# Nanobody variants against a RelE/ParE family toxin

The target is a type II toxin-antitoxin system RelE/ParE family toxin.

Target sequence: MFLVKINEPAEKWLRKYNREIQRRFATKIRKLKENPDLHGKPLRGNLHGYWELYFENKFRIIYTIDYKEQTVTIEAIKHKDGF

Starting nanobody, numbered sequentially along the chain: EVQLLESGGGEVQPGGSLRLSCAASGFTISDYLMSWYRQAPGKQREWVSVILEDGSTYYAESVKGRFTISRDNAKNTLYLQMSSLRAEDTAVYYCVRHNPYRGGDSSDPPSYWGQGTLVTVKP

A model of the two together, with the target as the first chain:
């Protein structure tokens, strides 16, 4: 089972939203503890090493997987238009 | 069409060995992240091992030193060599291709899965 960490950019993003959005986010990232690479898609090019996962149809969760340390780090949450 | 076909499962005694194979078609295996997952009866799916595009390999702590993931690019086949098998390794084992983000209107799912192959380690 992977450890999940949330970096400050993602944490700041979450504080802008109500408890229901925060709860849905928590449910979404819990899946990454069990299956870190099943639900997101790896990015290529200049974002190689990062992963993206849909959240609420209009957001992307950007994260990294450290397979050696078995740690997932949530790096940012971005609106789809910023892609 | 993307297809993943696992084979090599079966019954084995504790301490025994098995080699699982996953024949891939419709894509070049070395262009993608490939994983083995397993699901024991009544349990959640569990990550076992991954091989990255560059050939780097990583393992769940529970299988380190006992299992080896590899691929044969000429045969377009992924392998899991399993040794020192234990009762807790009993599960259906799945070959998984991880699909990259392609932007825009891509409708690809996050991953493609094989049908699975059953490994049973007898008491």
């Amino acid at each position: 089972m992977f450890l999940v960490k949330i970096n400050e950019p993602a944490e700041k993003w979450l504080r802008k939203y109500n408890r229901e959005i925060q709860r849905r986010f928590a449910t979404k990232i819990r899946k990454l503890k069990e299956n870190p690479d099943l639900h997101g898609k790896p990015l290529r090019g200049n974002l190689h090493g990062y992963w993206e996962l849909y959240f609420e149809n209009k957001f992307r969760i950007i994260y990294t997987i450290d397979y050696k340390e078995q740690t997932v780090t949530i790096e940012a949450i971005k609106h789809k238009d910023g892609f | 069409e993307v297809q993943l076909l696992e084979s090599g499962g079966g019954e084995v005694q504790p301490g025994g060995s098995l080699r699982l194979s996953c024949a891939a078609s419709g894509f070049t295996i070395s262009d993608y992240l490939m994983s083995w997952y397993r699901q024991a009866p009544g349990k959640q799916r569990e990550w076992v091992s991954v091989i990255l595009e560059d050939g780097s390999t990583y393992y769940a702590e529970s299988v380190k030193g006992r299992f080896t993931i590899s691929r044969d690019n000429a045969k377009n086949t992924l392998y899991l060599q399993m040794s020192s098998l234990r009762a807790e390794d009993t599960a259906v084992y799945y070959c998984v291709r991880h699909n990259p983000y392609r932007g825009g209107d891509s409708s690809d799912p996050p991953s493609y899965w094989g049908q699975g192959t059953l490994v049973t380690v007898k008491p």

All structures and outcomes described here come from computation, not from experimental measurement.

## CDR1 and the neighbouring CDR2 surface

The first variant changes leucine 33 to isoleucine in CDR1, where the leucine rests against target Trp51. The predicted interaction gains greatly in strength over the starting design, and this variant becomes the baseline, the best design so far. Ile33 keeps the Trp51 contact and also reaches target Pro42, suggesting that branching nearer the backbone fits this nonpolar patch better.

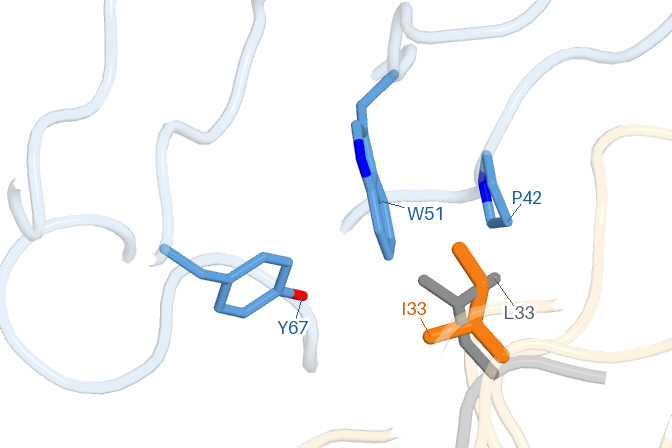
Leucine 33 to isoleucine is shown with target Pro42, Trp51 and Tyr67, with the old side chain gray, the new one orange and target residues blue. The close-ups each come from a single predicted structure, whose polar contacts are dashed; the text follows the consensus of the predictions, so the two can differ.

In CDR2, leucine 52 to lysine replaces a side chain lying against target Tyr67. The mutation is predicted to destabilize binding, so the baseline stands. Lys52 still meets Tyr67, but a flexible, charged chain is probably a poorer partner for the ring than leucine.

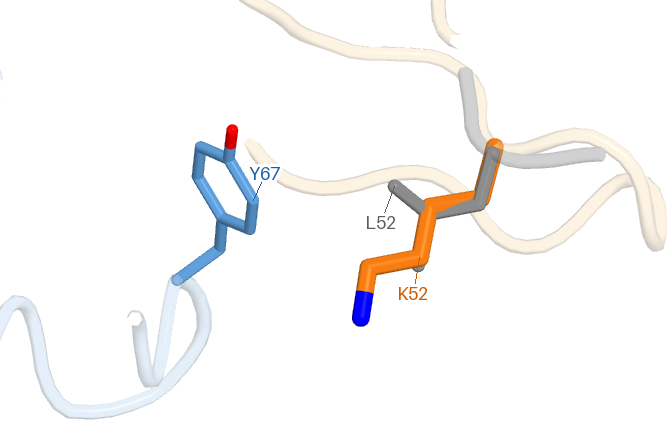
Leucine 52 to lysine is shown beside target Tyr67.

Tyrosine 32 to valine alters a CDR1 residue that only grazes target Arg44. Computed binding decreases relative to the baseline, and Tyr32 stays. Valine also grazes Arg44, but binder Pro100 loses its contact with target Pro42, so the tyrosine may help position CDR3.

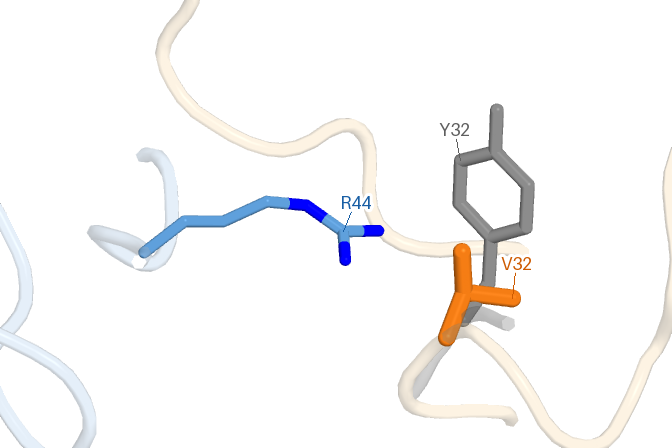
Tyrosine 32 to valine is shown near target Arg44.

## The CDR2 and CDR3 contacts

The next variant combines leucine 52 to lysine with two CDR3 mutations, glycine 104 to asparagine and aspartate 108 to glutamate. Leu52 touches target Tyr67, while the backbones of Gly104 and Asp108 hydrogen-bond to target Arg60 and Lys41, respectively. Predicted binding surpasses that of the baseline, and all three mutations are carried forward.

Lys52 and Glu108 preserve the earlier contacts, whereas Asn104 hydrogen-bonds to both Arg60 and the backbone of target Lys80. Because Lys52 alone is unfavorable, the gain presumably comes from CDR3. The asparagine's amide is a plausible source, although its effect cannot be separated from that of Glu108.

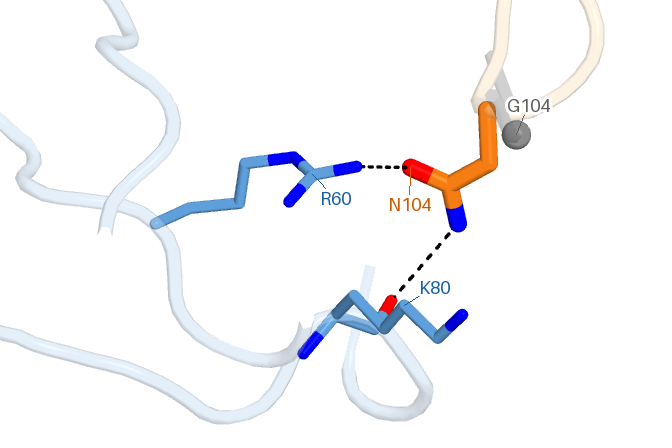
Glycine 104 to asparagine is shown with target Arg60 and Lys80.

Tyrosine 58 to phenylalanine removes the hydroxyl from a CDR2 ring that contacts target Tyr67 and Lys68. If it is introduced, essentially no change in binding is expected, and the baseline keeps Tyr58. Phe58 makes the same contacts, which suggests that the ring matters more than its hydroxyl.

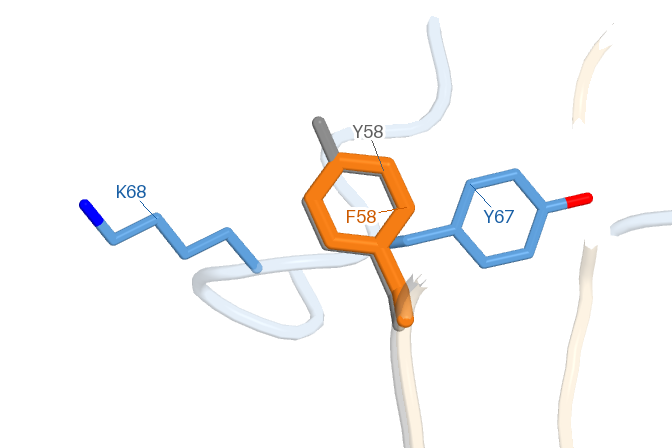
Tyrosine 58 to phenylalanine is shown with target Tyr67 and Lys68.

Tyrosine 59 to glutamine in CDR2 is then combined with proline 100 to lysine and tyrosine 101 to methionine in CDR3. Tyr59 brushes target Gln70, and Pro100 sits against target Pro42 and Arg44. Tyr101 shares a backbone hydrogen bond with Pro42 and lies against target Leu43, Glu52 and Phe83. The modelled interaction loses much of its strength against the baseline, which is retained. No reliable bound arrangement emerges. Losing the proline's rigidity, placing a positive charge near Arg44 or removing the Tyr101 ring could each contribute.

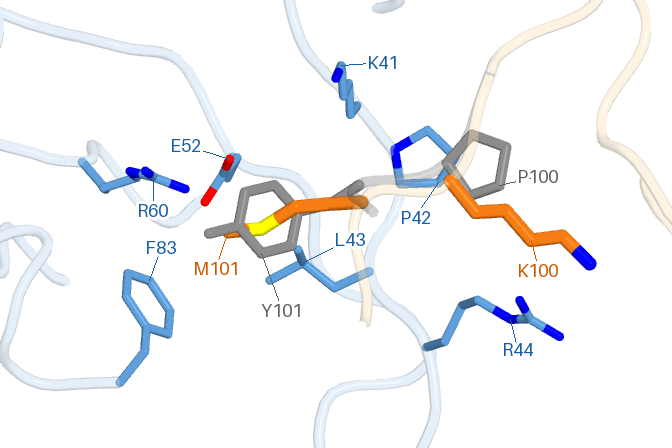
Tyrosine 101 to methionine and proline 100 to lysine are shown with target residues including Pro42, Leu43, Arg44, Glu52 and Phe83.

Another variant joins valine 50 to phenylalanine in CDR2 with asparagine 99 to glutamine and proline 110 to tryptophan in CDR3. Val50 contacts target Tyr67, Asn99 skims target Lys41 and Pro42, and Pro110 rests on target His39. The combination is predicted to be strongly destabilizing for binding and is set aside. The nanobody cannot be placed with confidence. All three replacements are larger, so crowding is plausible, but none can be singled out.

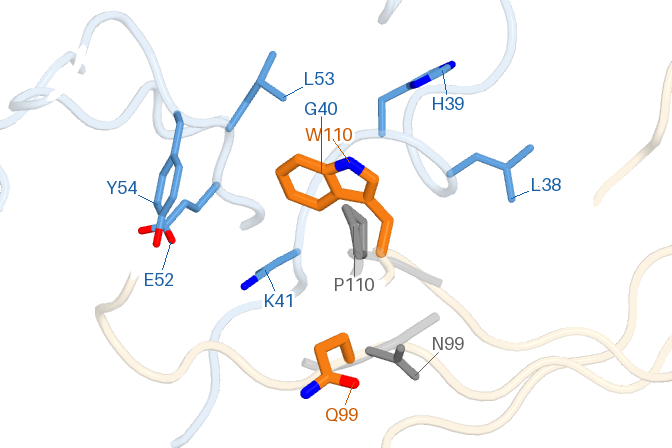
Proline 110 to tryptophan and asparagine 99 to glutamine are shown with target residues including Leu38, His39, Gly40 and Lys41.

Lysine 52 to tyrosine puts a ring where the CDR2 lysine meets target Tyr67. Computed binding shows a large decrease, and the baseline keeps Lys52. Tyr52 both touches Tyr67 and hydrogen-bonds to it, but binder Tyr58 loses contact with target Lys68. The bulky ring may disturb neighbouring packing at a cost that the new bond cannot repay.

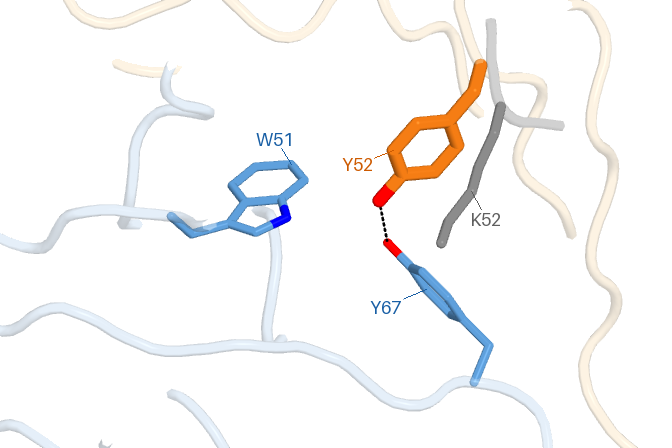
Lysine 52 to tyrosine is shown with target Trp51 and Tyr67.

## CDR3 and the target loop around Asp37 and Leu38

Histidine 98 to phenylalanine changes a CDR3 residue that lies against target Asp37 and Trp51 and hydrogen-bonds to the Asp37 backbone. Predicted binding trails far behind that of the baseline, so His98 remains. The variant yields no dependable model of the complex. A phenyl ring cannot replace histidine's hydrogen bonding, which may leave a polar target group unsatisfied.

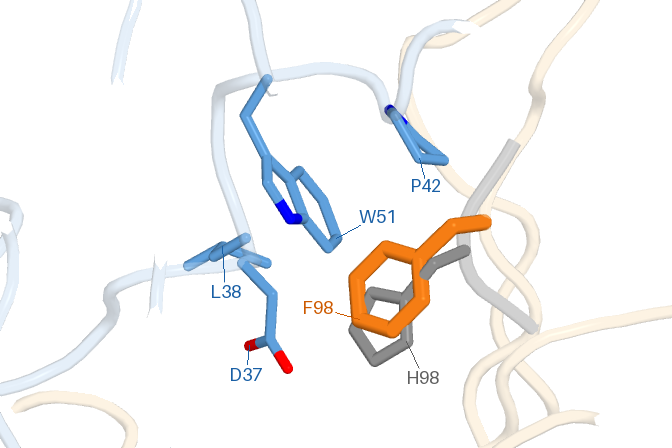
Histidine 98 to phenylalanine is shown with target Asp37, Leu38, Pro42 and Trp51.

At the base of CDR3, valine 96 to isoleucine enlarges a residue in marginal contact with target Leu38. With this mutation, the prediction is an improvement in binding, and Ile96 joins the baseline. It remains only in light contact with Leu38, so the contacts do not explain the gain.

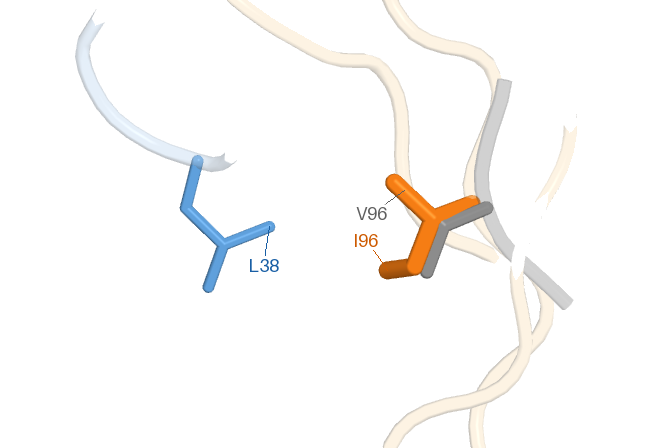
Valine 96 to isoleucine is shown near target Leu38.

Serine 111 to arginine affects the other end of CDR3, where the serine also just reaches target Leu38. The predicted interaction loses considerable strength against the baseline, and Ser111 is kept. The bound position is uncertain, but a long, charged side chain may be hard to accommodate beside this target loop.

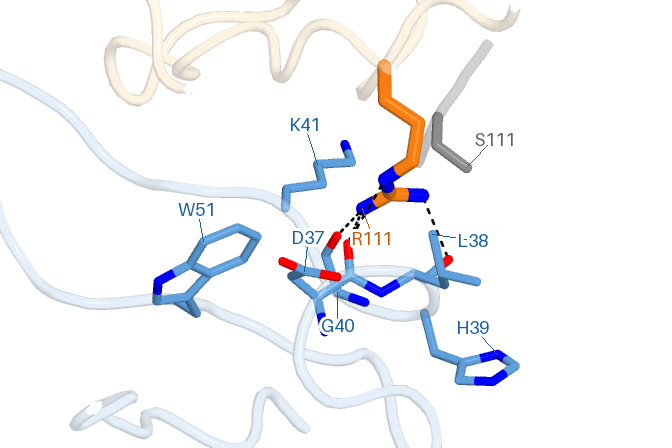
Serine 111 to arginine is shown with target Asp37 through Lys41 and Trp51.

Histidine 98 to lysine, proline 100 to isoleucine and asparagine 104 to glutamine are introduced together. His98 hydrogen-bonds to the backbone and side chain of target Asp37 and touches target Trp51. Pro100 contacts target Pro42 and Arg44, and Asn104 bonds to target Arg60 and Lys80. The computed effect on binding is severely destabilizing, leaving the baseline in place. No trustworthy binding geometry is found. These CDR3 contacts may depend on precise side-chain length and shape, although the loss cannot be assigned to one mutation.

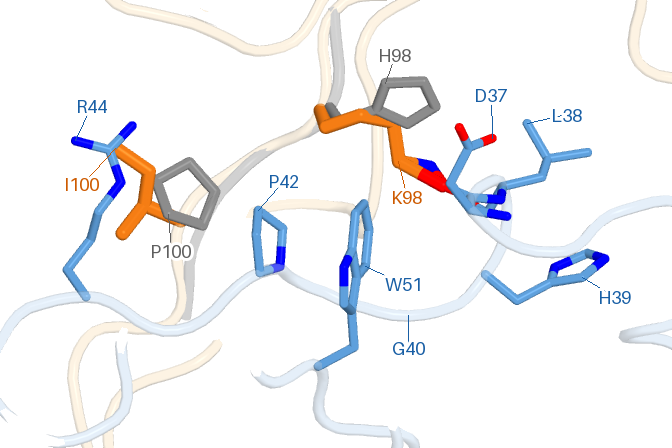
Histidine 98 to lysine and proline 100 to isoleucine are shown with target residues including Asp37, Pro42, Arg44 and Trp51.

## CDR2 and the target segment from Tyr67 to Gln70

Tyrosine 59 to leucine replaces a residue whose backbone, in the current baseline, hydrogen-bonds to target Gln70. Predicted binding shows no appreciable change, and Tyr59 stays. Leu59 has no persistent target contact, implying that the bond contributes little.

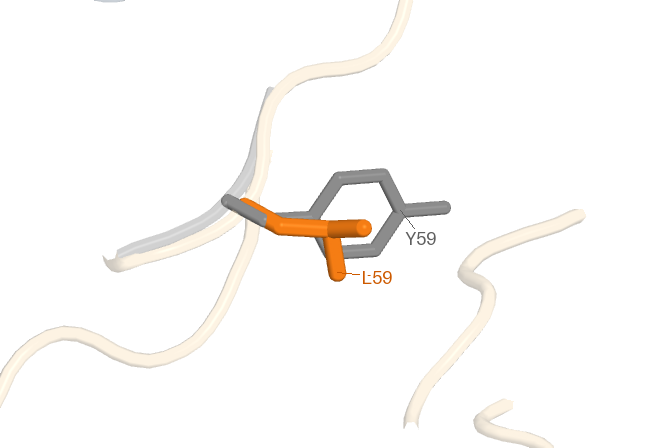
Tyrosine 59 to leucine is shown, with no target residue close enough to be drawn.

Lysine 52 to phenylalanine exchanges the charged side chain on target Tyr67 for a nonpolar ring. Modelled binding falls far short of the baseline's, and the mutation is not adopted. No convincing complex is obtained. Since tyrosine also fares poorly here while leucine outperforms lysine, aromatic bulk is a likelier problem than loss of charge.

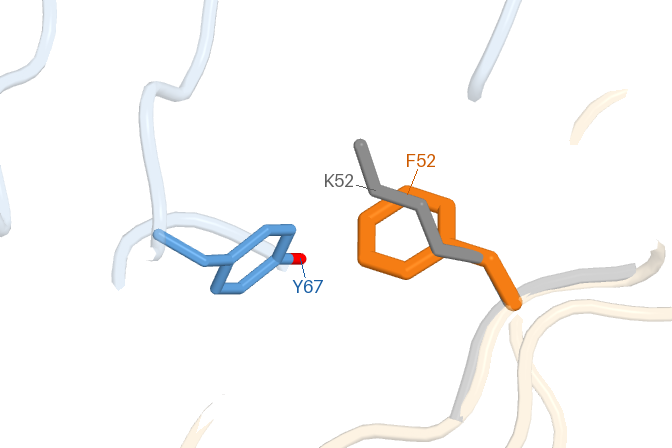
Lysine 52 to phenylalanine is shown beside target Tyr67, with the variant laid onto the earlier design's pose.

Tyrosine 59 to phenylalanine retains the ring of the residue whose backbone bonds to target Gln70. If this mutation is made, binding is expected to stay about the same, so the baseline is unchanged. Phe59 keeps the backbone bond, which needs no side-chain hydroxyl.

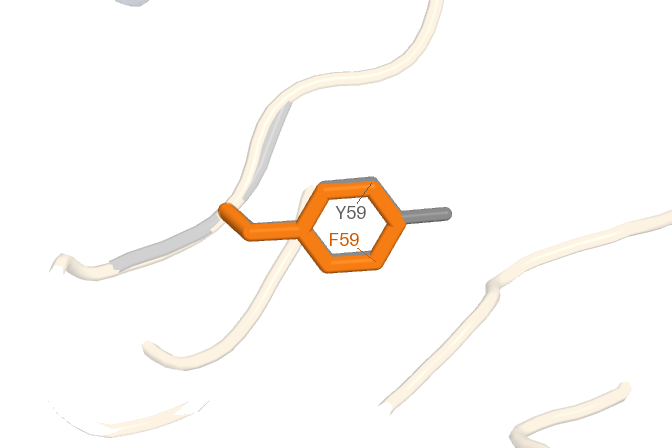
Tyrosine 59 to phenylalanine is shown without target residues, as none lies close enough.

Tyrosine 58 to phenylalanine is examined again, now with Ile96 present and Tyr58 still against target Tyr67 and Lys68. The predicted interaction keeps roughly the strength of the baseline, which retains Tyr58. Both contacts persist with phenylalanine, again suggesting a dispensable hydroxyl.

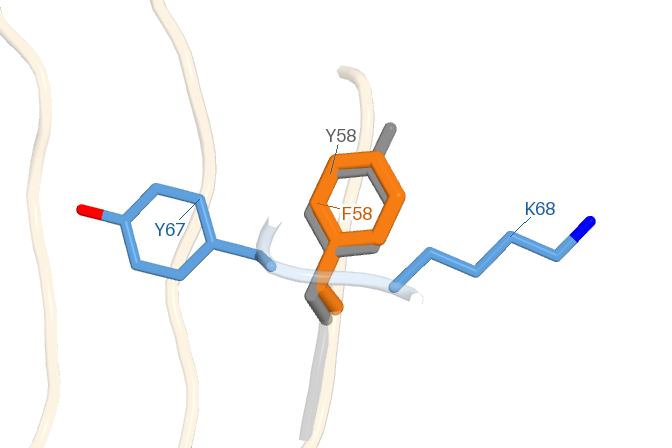
Tyrosine 58 to phenylalanine is shown beside target Tyr67 and Lys68.

## The interface as a whole

The best design carries leucine 33 to isoleucine, leucine 52 to lysine, valine 96 to isoleucine, glycine 104 to asparagine and aspartate 108 to glutamate. Its interface is modelled with confidence, and its predicted binding is far better than that of the starting nanobody.

Final sequence: EVQLLESGGGEVQPGGSLRLSCAASGFTISDYIMSWYRQAPGKQREWVSVIKEDGSTYYAESVKGRFTISRDNAKNTLYLQMSSLRAEDTAVYYCIRHNPYRGNDSSEPPSYWGQGTLVTVKP

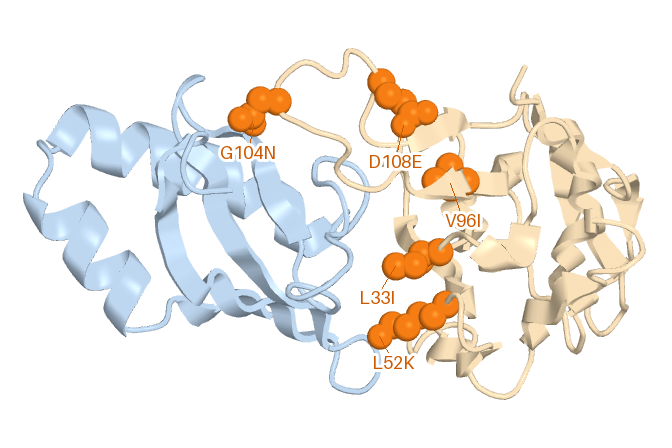
The final complex is shown with the target pale blue, the binder pale orange and the side chains that differ from the start as orange spheres.

The predictions favor a binder that closely follows the target loop from Asp37 to Arg44. Ile33 supplies a branched, nonpolar surface for target Pro42 and Trp51, and His98 a hydrogen-bonding ring for target Asp37. Tyr32 and Ile96 are preferred over valine despite little direct contact. Asn104, bridging target Arg60 and Lys80, is favored in combination with Glu108. Binder Val50, Pro100, Tyr101 and Pro110 provide packing that seems worth preserving, though they are altered only in groups. Framework Tyr37, Trp47 and Trp113 add aromatic contacts whose importance is untested.

Around target Tyr67, the predictions favor a nonaromatic side chain at binder position 52, where leucine beats lysine in the only direct comparison. Position 58 accepts tyrosine or phenylalanine, and position 59 accepts leucine as well. The predictions weigh most heavily against tyrosine or phenylalanine at 52, phenylalanine at 98, arginine at 111, and the combined mutations that replace Pro100 or Pro110.